The starting design is a nanobody that sits across two helices of PilR, the type IV fimbriae expression regulatory protein.

Target sequence: MKEQILVVDDEVEICLLLSGMLKKMGFAVTYAHSVSEGLEKLIENNYDIVFLDLNLPDGLGFHLIPEVKKTNPDAKVIIISAYDGNVERQRASSEGASFFIPKPFNKKMIVNALEELEISHSSHNS

Starting nanobody: QLQLVESGGGLVQPGGSLRLSCEASGFIFSDALTGWYRQAPGKQRELVAFILLFGSTYYADSVKGRFTISRDNAKNTVYLQMNSLRPEDTAIYYCAARPVGRRDHEFYWGKGTPVTVSS

The two are predicted to dock like this:
Amino acid sequence: MKEQILVVDDEVEICLLLSGMLKKMGFAVTYAHSVSEGLEKLIENNYDIVFLDLNLPDGLGFHLIPEVKKTNPDAKVIIISAYDGNVERQRASSEGASFFIPKPFNKKMIVNALEELEISHSSHNS
Amino acid sequence: QLQLVESGGGLVQPGGSLRLSCEASGFIFSDALTGWYRQAPGKQRELVAFILLFGSTYYADSVKGRFTISRDNAKNTVYLQMNSLRPEDTAIYYCAARPVGRRDHEFYWGKGTPVTVSS
Repeated sequence: MKEQILVVDDEVEICLLLSGMLKKMGFAVTYAHSVSEGLEKLIENNYDIVFLDLNLPDGLGFHLIPEVKKTNPDAKVIIISAYDGNVERQRASSEGASFFIPKPFNKKMIVNALEELEISHSSHNS
Repeated sequence: QLQLVESGGGLVQPGGSLRLSCEASGFIFSDALTGWYRQAPGKQRELVAFILLFGSTYYADSVKGRFTISRDNAKNTVYLQMNSLRPEDTAIYYCAARPVGRRDHEFYWGKGTPVTVSS
């Protein structure tokens, strides 16, 4: 079965861009645009990988990390954020995040994160 | 044997309150995502309120501020306090749980408890 990815970001264009990249790499992708919608998705499914924006319209994305890890302790949480300060990186790590990607991002940065986390994928340049 | 038993449904006037209970046997609610769905006649089953494994709560927009989910681990019971009830809350309410480690991602379901909000 395909590994399941959840993308949580309030920017629809980011969700669509990232989903398109990840689907071509062989993943099943679901997206949510808020903390509340993220919780709804976690109620309905488990996820192997979660891409997570920190600033969401209804709260901080950090609040989802413990729920992700409790539903799947092996889940990899990858933060994607315009905020790239040491405090944000340290908090993400202490909450259980596996990797941090600054915005704006490109495909190479996504592939690098997956490779650093030893996640198998179908990655081919076009 | 895994079972979920709901209680507390009934007939109530608009603006009234009901408290639903769901007791589990065969597993522990604190190790499961637990909560409530509902299904009105002719409609699809919809998510109402849930408690996640770390303790976050989720409420559907249609019930926010009126319904409160809670859990009593000593009694292995989850509750749904329903206040300010409206006719559109009329449905069969189902307790649902998904224990940690279930690979099929399917819920266990109770038999349902009917709630009718009518004058």

Residues are numbered sequentially along each chain, without an antibody scheme. The binder's L33, L47, F50, L52, Y58 and F107 surround target I43. Its CDR2 loop hydrogen bonds to target E67, while R98 in CDR3 bonds to the target backbone at L42, I43 and N45.

All structures and outcomes here are computed predictions, and none has been confirmed by experiment. Each mutant changes the binder and is compared with the parent, the best design so far.

## Mutant 1

Binder L33 touches target I43 and T71, and L53 meets target E67, K70 and T71. What follows from L to M at position 33 and L to R at position 53?

The mutant falls far behind in the prediction, with no reliable placement on the target. Either change may disturb the packing these leucines provide.

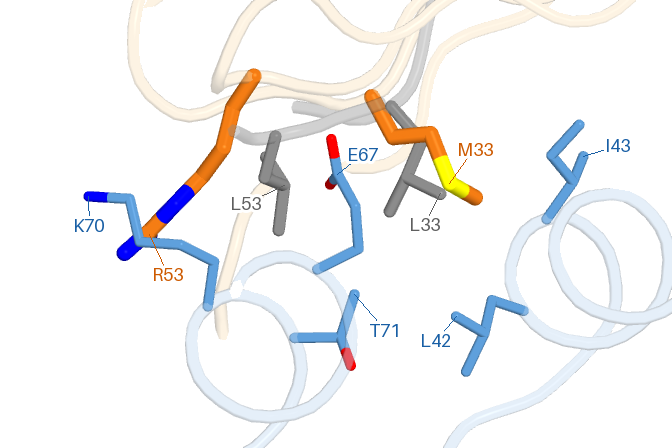
L33M and L53R overlaid near target L42, I43, E67, K70 and T71, with old side chains gray, new ones orange and target residues blue. These views use one predicted model apiece and draw its polar contacts as dashes; the text counts only contacts that most of the models share.

## Mutant 2

Binder F29 has no steady contact, and R102 only grazes target N46. Do F to L at position 29 and R to P at position 102 matter?

They are predicted to boost binding, and this mutant becomes the parent. Neither new residue steadily touches the target, so contacts do not explain the gain, though proline might stiffen CDR3.

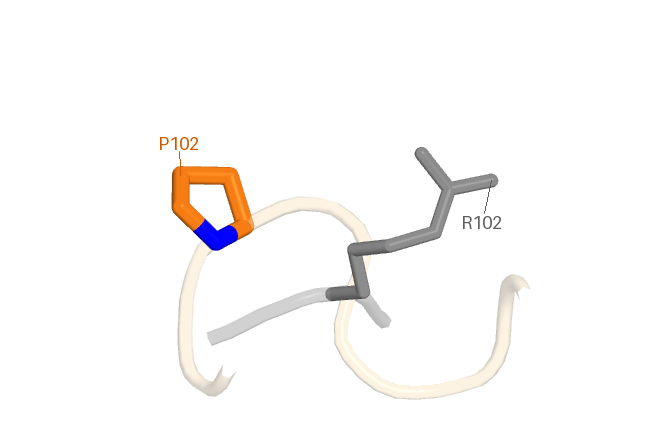
R102P, with no target residue near enough to draw.

## Mutant 3

Binder L33 lies against target I43, F54 covers target P66, E67 and K70, and V100 brushes target K70 and T71. What about L to F at position 33, F to R at 54 and V to A at 100?

Predicted binding drops sharply, and no dependable pose emerges. The ring at 33 may crowd target I43, but any of the three could be responsible.

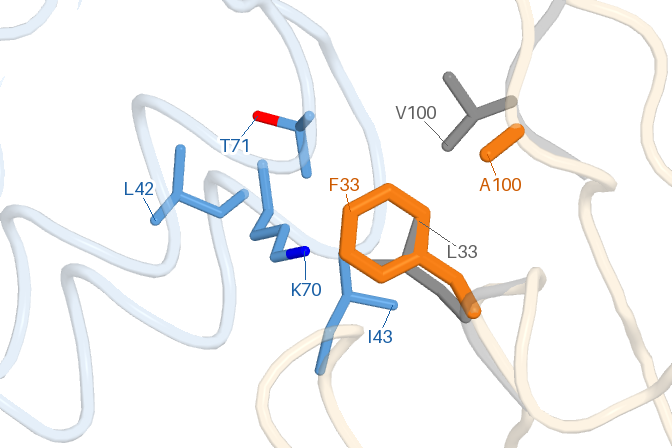
L33F and V100A overlaid near target L42, I43, K70 and T71.

## Mutant 4

Binder L53 and V100 lie by target K70 and T71, and F107 rests on target I43 and E44. How do L to E at position 53, V to R at 100 and F to L at 107 fare?

The mutant comes out behind in the prediction. In a shifted pose, R100 reaches target K70 and P73, and L107 keeps the old partners. E53 retains a backbone bond to target E67 but brings two negative charges together, a likely cost.

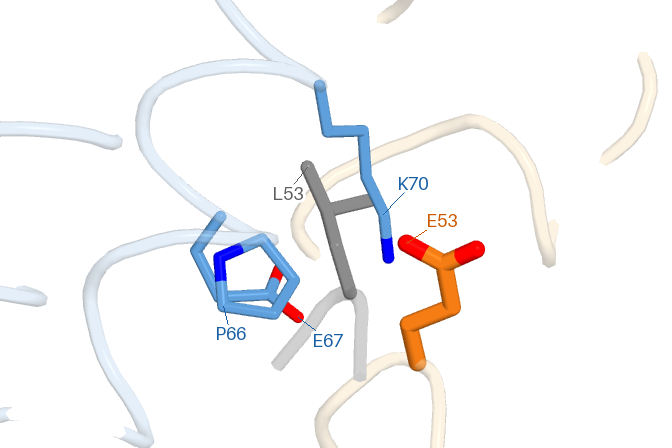
L53E near target P66, E67 and K70, with the parent overlaid on the new pose.

## Mutant 5

Binder L53 leans on target K70 and T71, T57 grazes target L39, and F107 meets target I43 and E44. What happens with L to F at position 53, T to E at 57 and F to Y at 107?

Together they are predicted to diminish binding. F53 and E57 keep the old contacts, while Y107 trades packing for a hydrogen bond to the backbone of target I43. Binder L33 leaves I43, and G55 and R98 each lose a bond, suggesting a looser fit.

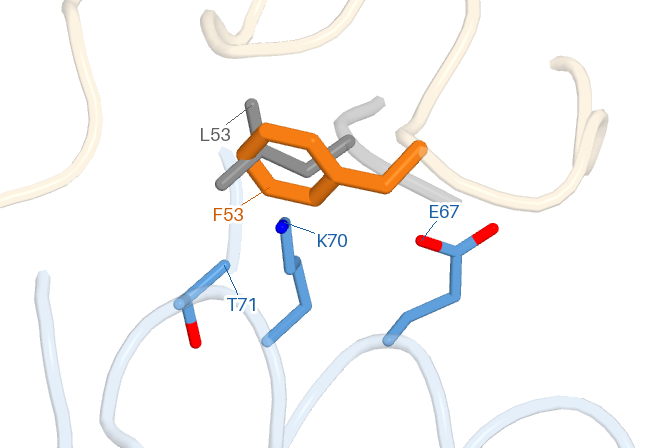
L53F beside target E67, K70 and T71.

## Mutant 6

Binder F54 covers target P66, E67 and K70, and R98 bonds to target L42, I43, N45 and N46. What do F to W at position 54 and R to Y at position 98 do?

The prediction puts this mutant far behind, without a trustworthy pose. Tyrosine cannot reproduce arginine's several hydrogen bonds, which may explain the loss, although tryptophan's bulk could contribute.

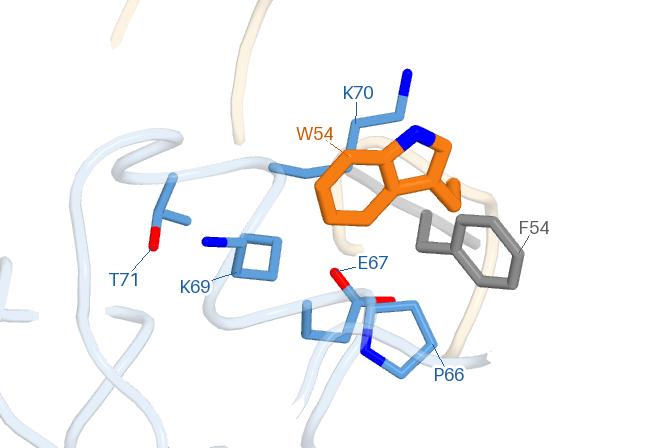
F54W overlaid near target P66, E67, K69, K70 and T71.

## Mutant 7

Binder F54 rests on target P66, E67 and K70, while S56 touches target L39 and bonds to E67 through both backbone and side chain. What comes of F to M at position 54 with S to L at position 56?

Predicted binding is about unchanged, so the parent stays. M54 preserves the ring's contacts. L56 reaches target H63 but gives up the side-chain bond to E67, so gains and losses may cancel.

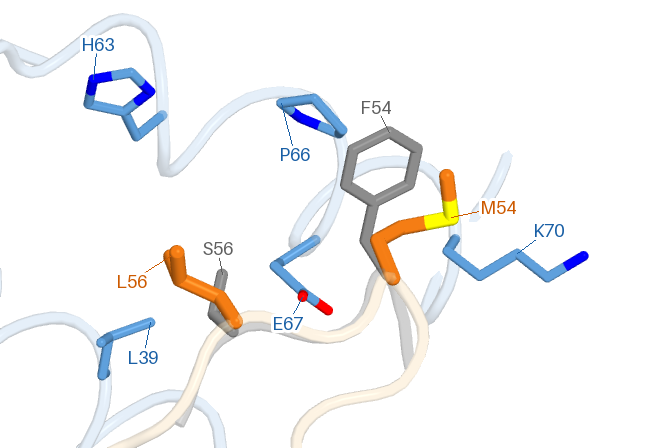
F54M and S56L beside target L39, H63, P66, E67 and K70.

## Mutant 8

With binder F54 still against target P66, E67 and K70, what does F to M at position 54 do alone?

It comes out ahead in the prediction and is carried forward. M54 keeps the same partners, and binder L33 loses target T71, so the contacts offer no clear reason. A slimmer side chain may simply fit better. The comparison also suggests that leucine at 56 was a cost in the previous mutant.

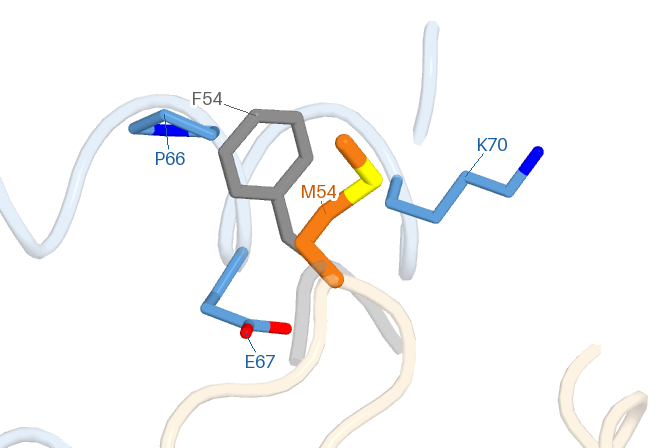
F54M beside target P66, E67 and K70.

## Mutant 9

Binder Y58 spans target S36, L39, E40 and I43, while T57 and G101 skim target L39 and N46, respectively. What about T to L at position 57, Y to R at 58 and G to Y at 101?

These changes are predicted to diminish binding greatly, leaving the placement uncertain. Losing the broad ring at 58 is a plausible cause, though it is not tested alone.

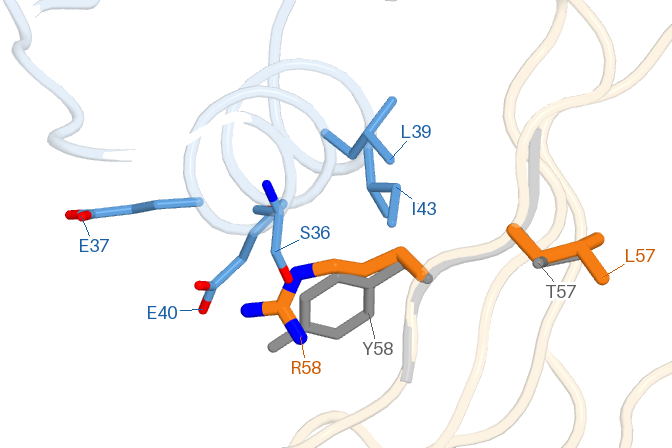
Y58R and T57L overlaid near target S36, E37, L39, E40 and I43.

## Mutant 10

Binder S56 bonds to target E67, and F107 presses on target I43. Where do S to I at position 56 and F to R at position 107 leave the design?

It lands far behind in the prediction, with no settled pose. Removing a bonding hydroxyl and placing a charge in the hydrophobic cluster could both hurt.

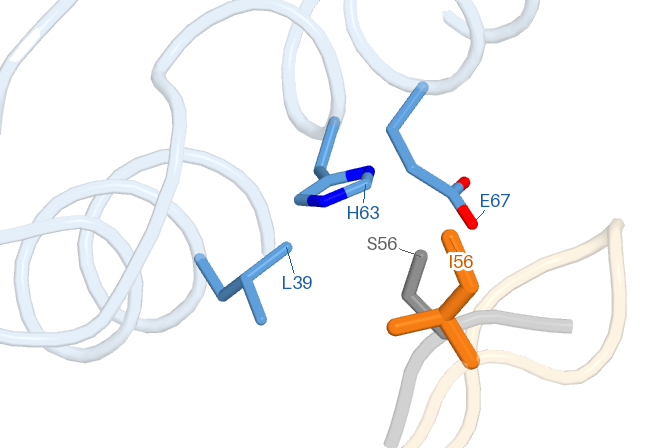
S56I overlaid near target L39, H63 and E67.

## Mutant 11

Binder V100 now rests against target T71. What is the effect of V to P at position 100?

Predicted binding falls steeply, and the complex cannot be modelled reliably. Proline restricts the backbone, perhaps in a way that this parent's CDR3 sequence accommodates poorly.

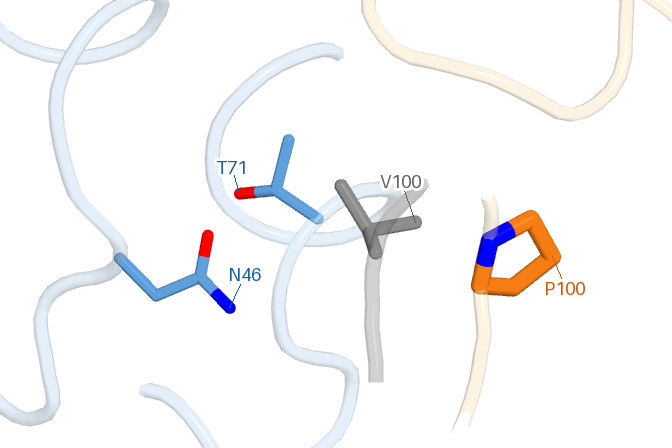
V100P overlaid near target N46 and T71.

## Mutant 12

Binder D104 makes no lasting contact with the target. Does D to I at position 104 make a difference?

The mutant comes out behind in the prediction. I104 merely brushes target N46, which does not explain the loss. Aspartate may better suit the loop's shape or its exposure to water.

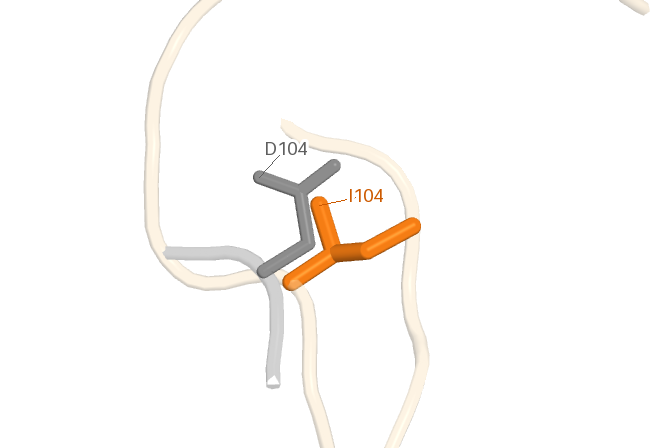
D104I, with no target residue near enough to draw.

## Mutant 13

Binder M54 contacts target P66, E67 and K70, and V100 contacts target T71. How do M to H at position 54 and V to L at position 100 perform?

The pair is predicted to diminish binding severely and yields no credible pose. Either the polar ring or the longer leucine might fit poorly.

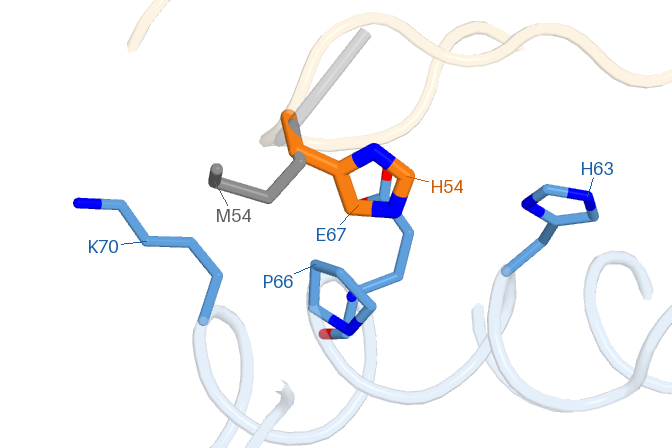
M54H overlaid near target H63, P66, E67 and K70.

## Mutant 14

Binder M54 meets target P66, E67 and K70, P99 has no steady partner, and V100 meets target T71. What follows from M to A at position 54, P to F at 99 and V to P at 100?

This mutant comes out ahead in the prediction and becomes the parent. A54 keeps target P66 and E67, F99 makes no steady contact, and P100 rests on target T71. Binder G101 gains a backbone-to-backbone bond with T71, while H105 leaves target N46.

Proline at 100 fared badly beside P99, so moving the proline instead of doubling it may reshape the loop favorably. Alanine's share cannot be separated.

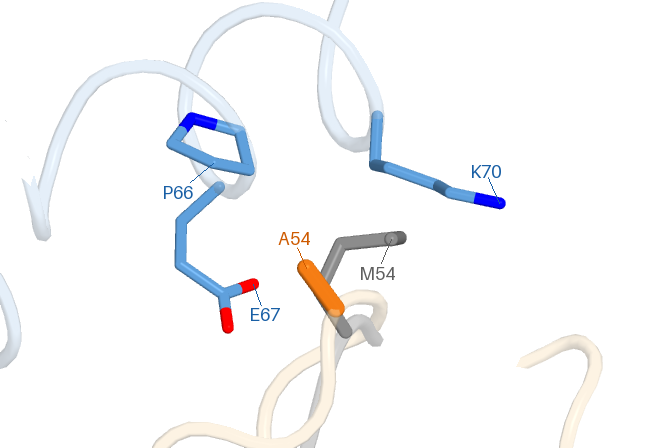
M54A beside target P66, E67 and K70.

## Mutant 15

Binder S56 bonds to target E67, and Y58 lies across target S36, L39, E40 and I43. What do S to W at position 56 and Y to F at position 58 bring?

They are predicted to diminish binding. W56 adds target V35 and H63 but lacks serine's side-chain bond, and F58 loses target S36 and L39. Binder R103 also loses its hydrogen bond to target K2 and salt bridge to target D48. The added packing apparently fails to compensate.

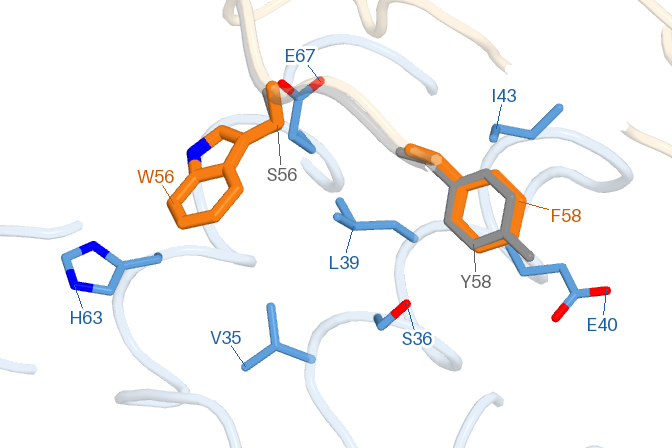
S56W and Y58F among target V35, S36, L39, E40, I43, H63 and E67.

## Mutant 16

Binder G101 bonds through its backbone to target N46 and T71. What happens with G to L at position 101?

The prediction is roughly level, and the parent is kept. L101 holds the T71 bond and lies against target N46 and N72. That packing may be offset by losing the N46 bond and binder R103's links to target K2 and D48.

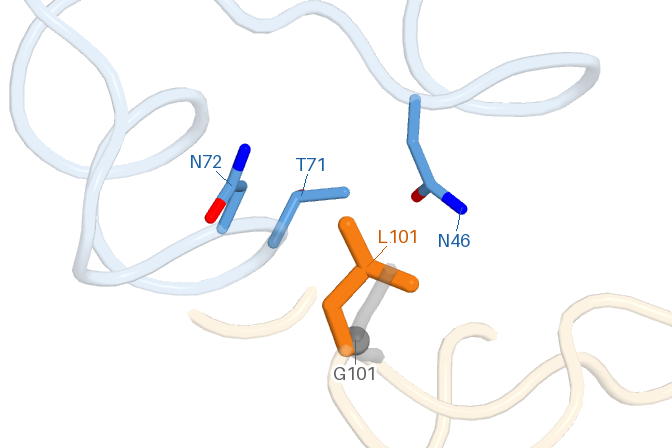
G101L beside target N46, T71 and N72.

## Mutant 17

Binder F50 and Y58 both touch target I43, with Y58 extending to target S36, L39 and E40. How do F to E at position 50 and Y to L at position 58 fare?

The mutant trails far behind in the prediction and finds no convincing pose. Removing two rings and adding a charge probably disrupts the cluster around I43.

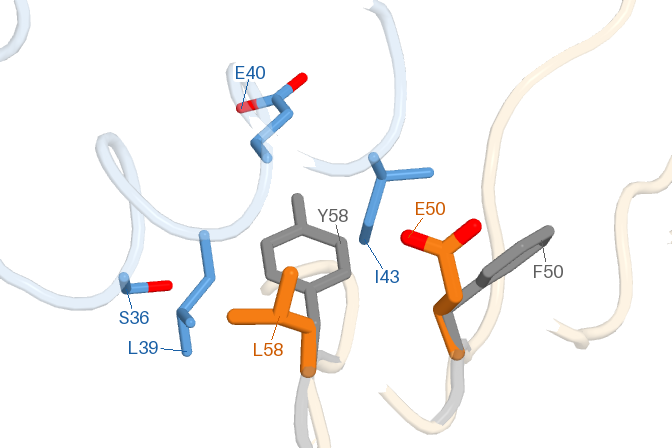
Y58L and F50E overlaid near target S36, L39, E40 and I43.

## Mutant 18

Binder L52 nestles among target L39, I43 and E67. What does L to D at position 52 do?

It is predicted to diminish binding drastically, with no reliable placement. Aspartate likely sacrifices hydrophobic packing while repelling E67.

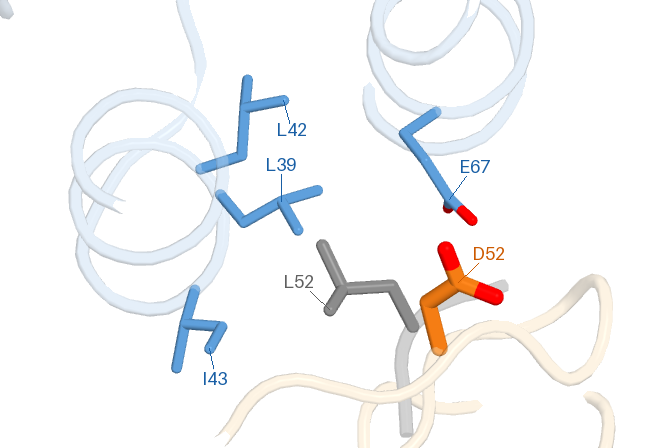
L52D overlaid near target L39, L42, I43 and E67.

## The resulting design

The best design is mutant 14, which comes out far ahead of the start in the prediction. It carries L29, A54, F99, P100 and P102.

Final nanobody: QLQLVESGGGLVQPGGSLRLSCEASGFILSDALTGWYRQAPGKQRELVAFILLAGSTYYADSVKGRFTISRDNAKNTVYLQMNSLRPEDTAIYYCAARFPGPRDHEFYWGKGTPVTVSS

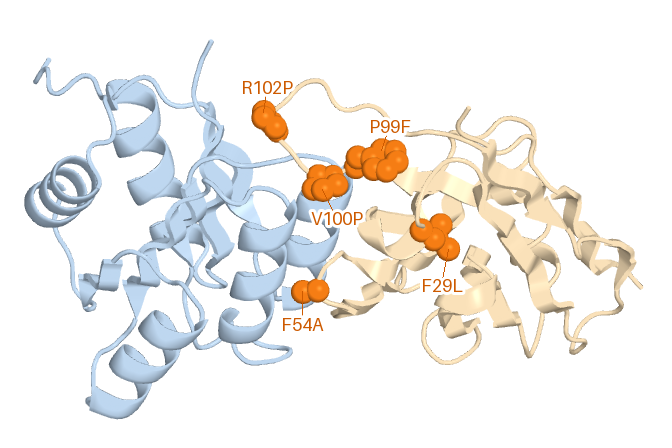
The final complex, with the target pale blue, the binder pale orange and side chains that differ from the start as orange spheres.

The predictions favor hydrophobic and aromatic side chains around target I43, supplied by binder L33, L47, F50, L52, Y58 and F107. At target E67, they favor backbone bonds from binder positions 53 to 56, with leucine at 53, methionine or alanine at 54, and a small, hydrogen-bonding serine at 56.

In CDR3, the favored design bonds R98 to the target backbone, G101 and P102 to target N46, G101 also to target T71, and R103 to target K2 and D48. Proline at 100 is favored only in the combination with F99 and A54.

The predictions argue against aspartate at 52, isoleucine at 104 and consecutive prolines at 99 and 100. Less certainly, because the changes came in groups, they discourage charges at 50, 53, 58 or 107, bulk at 56, and replacing R98.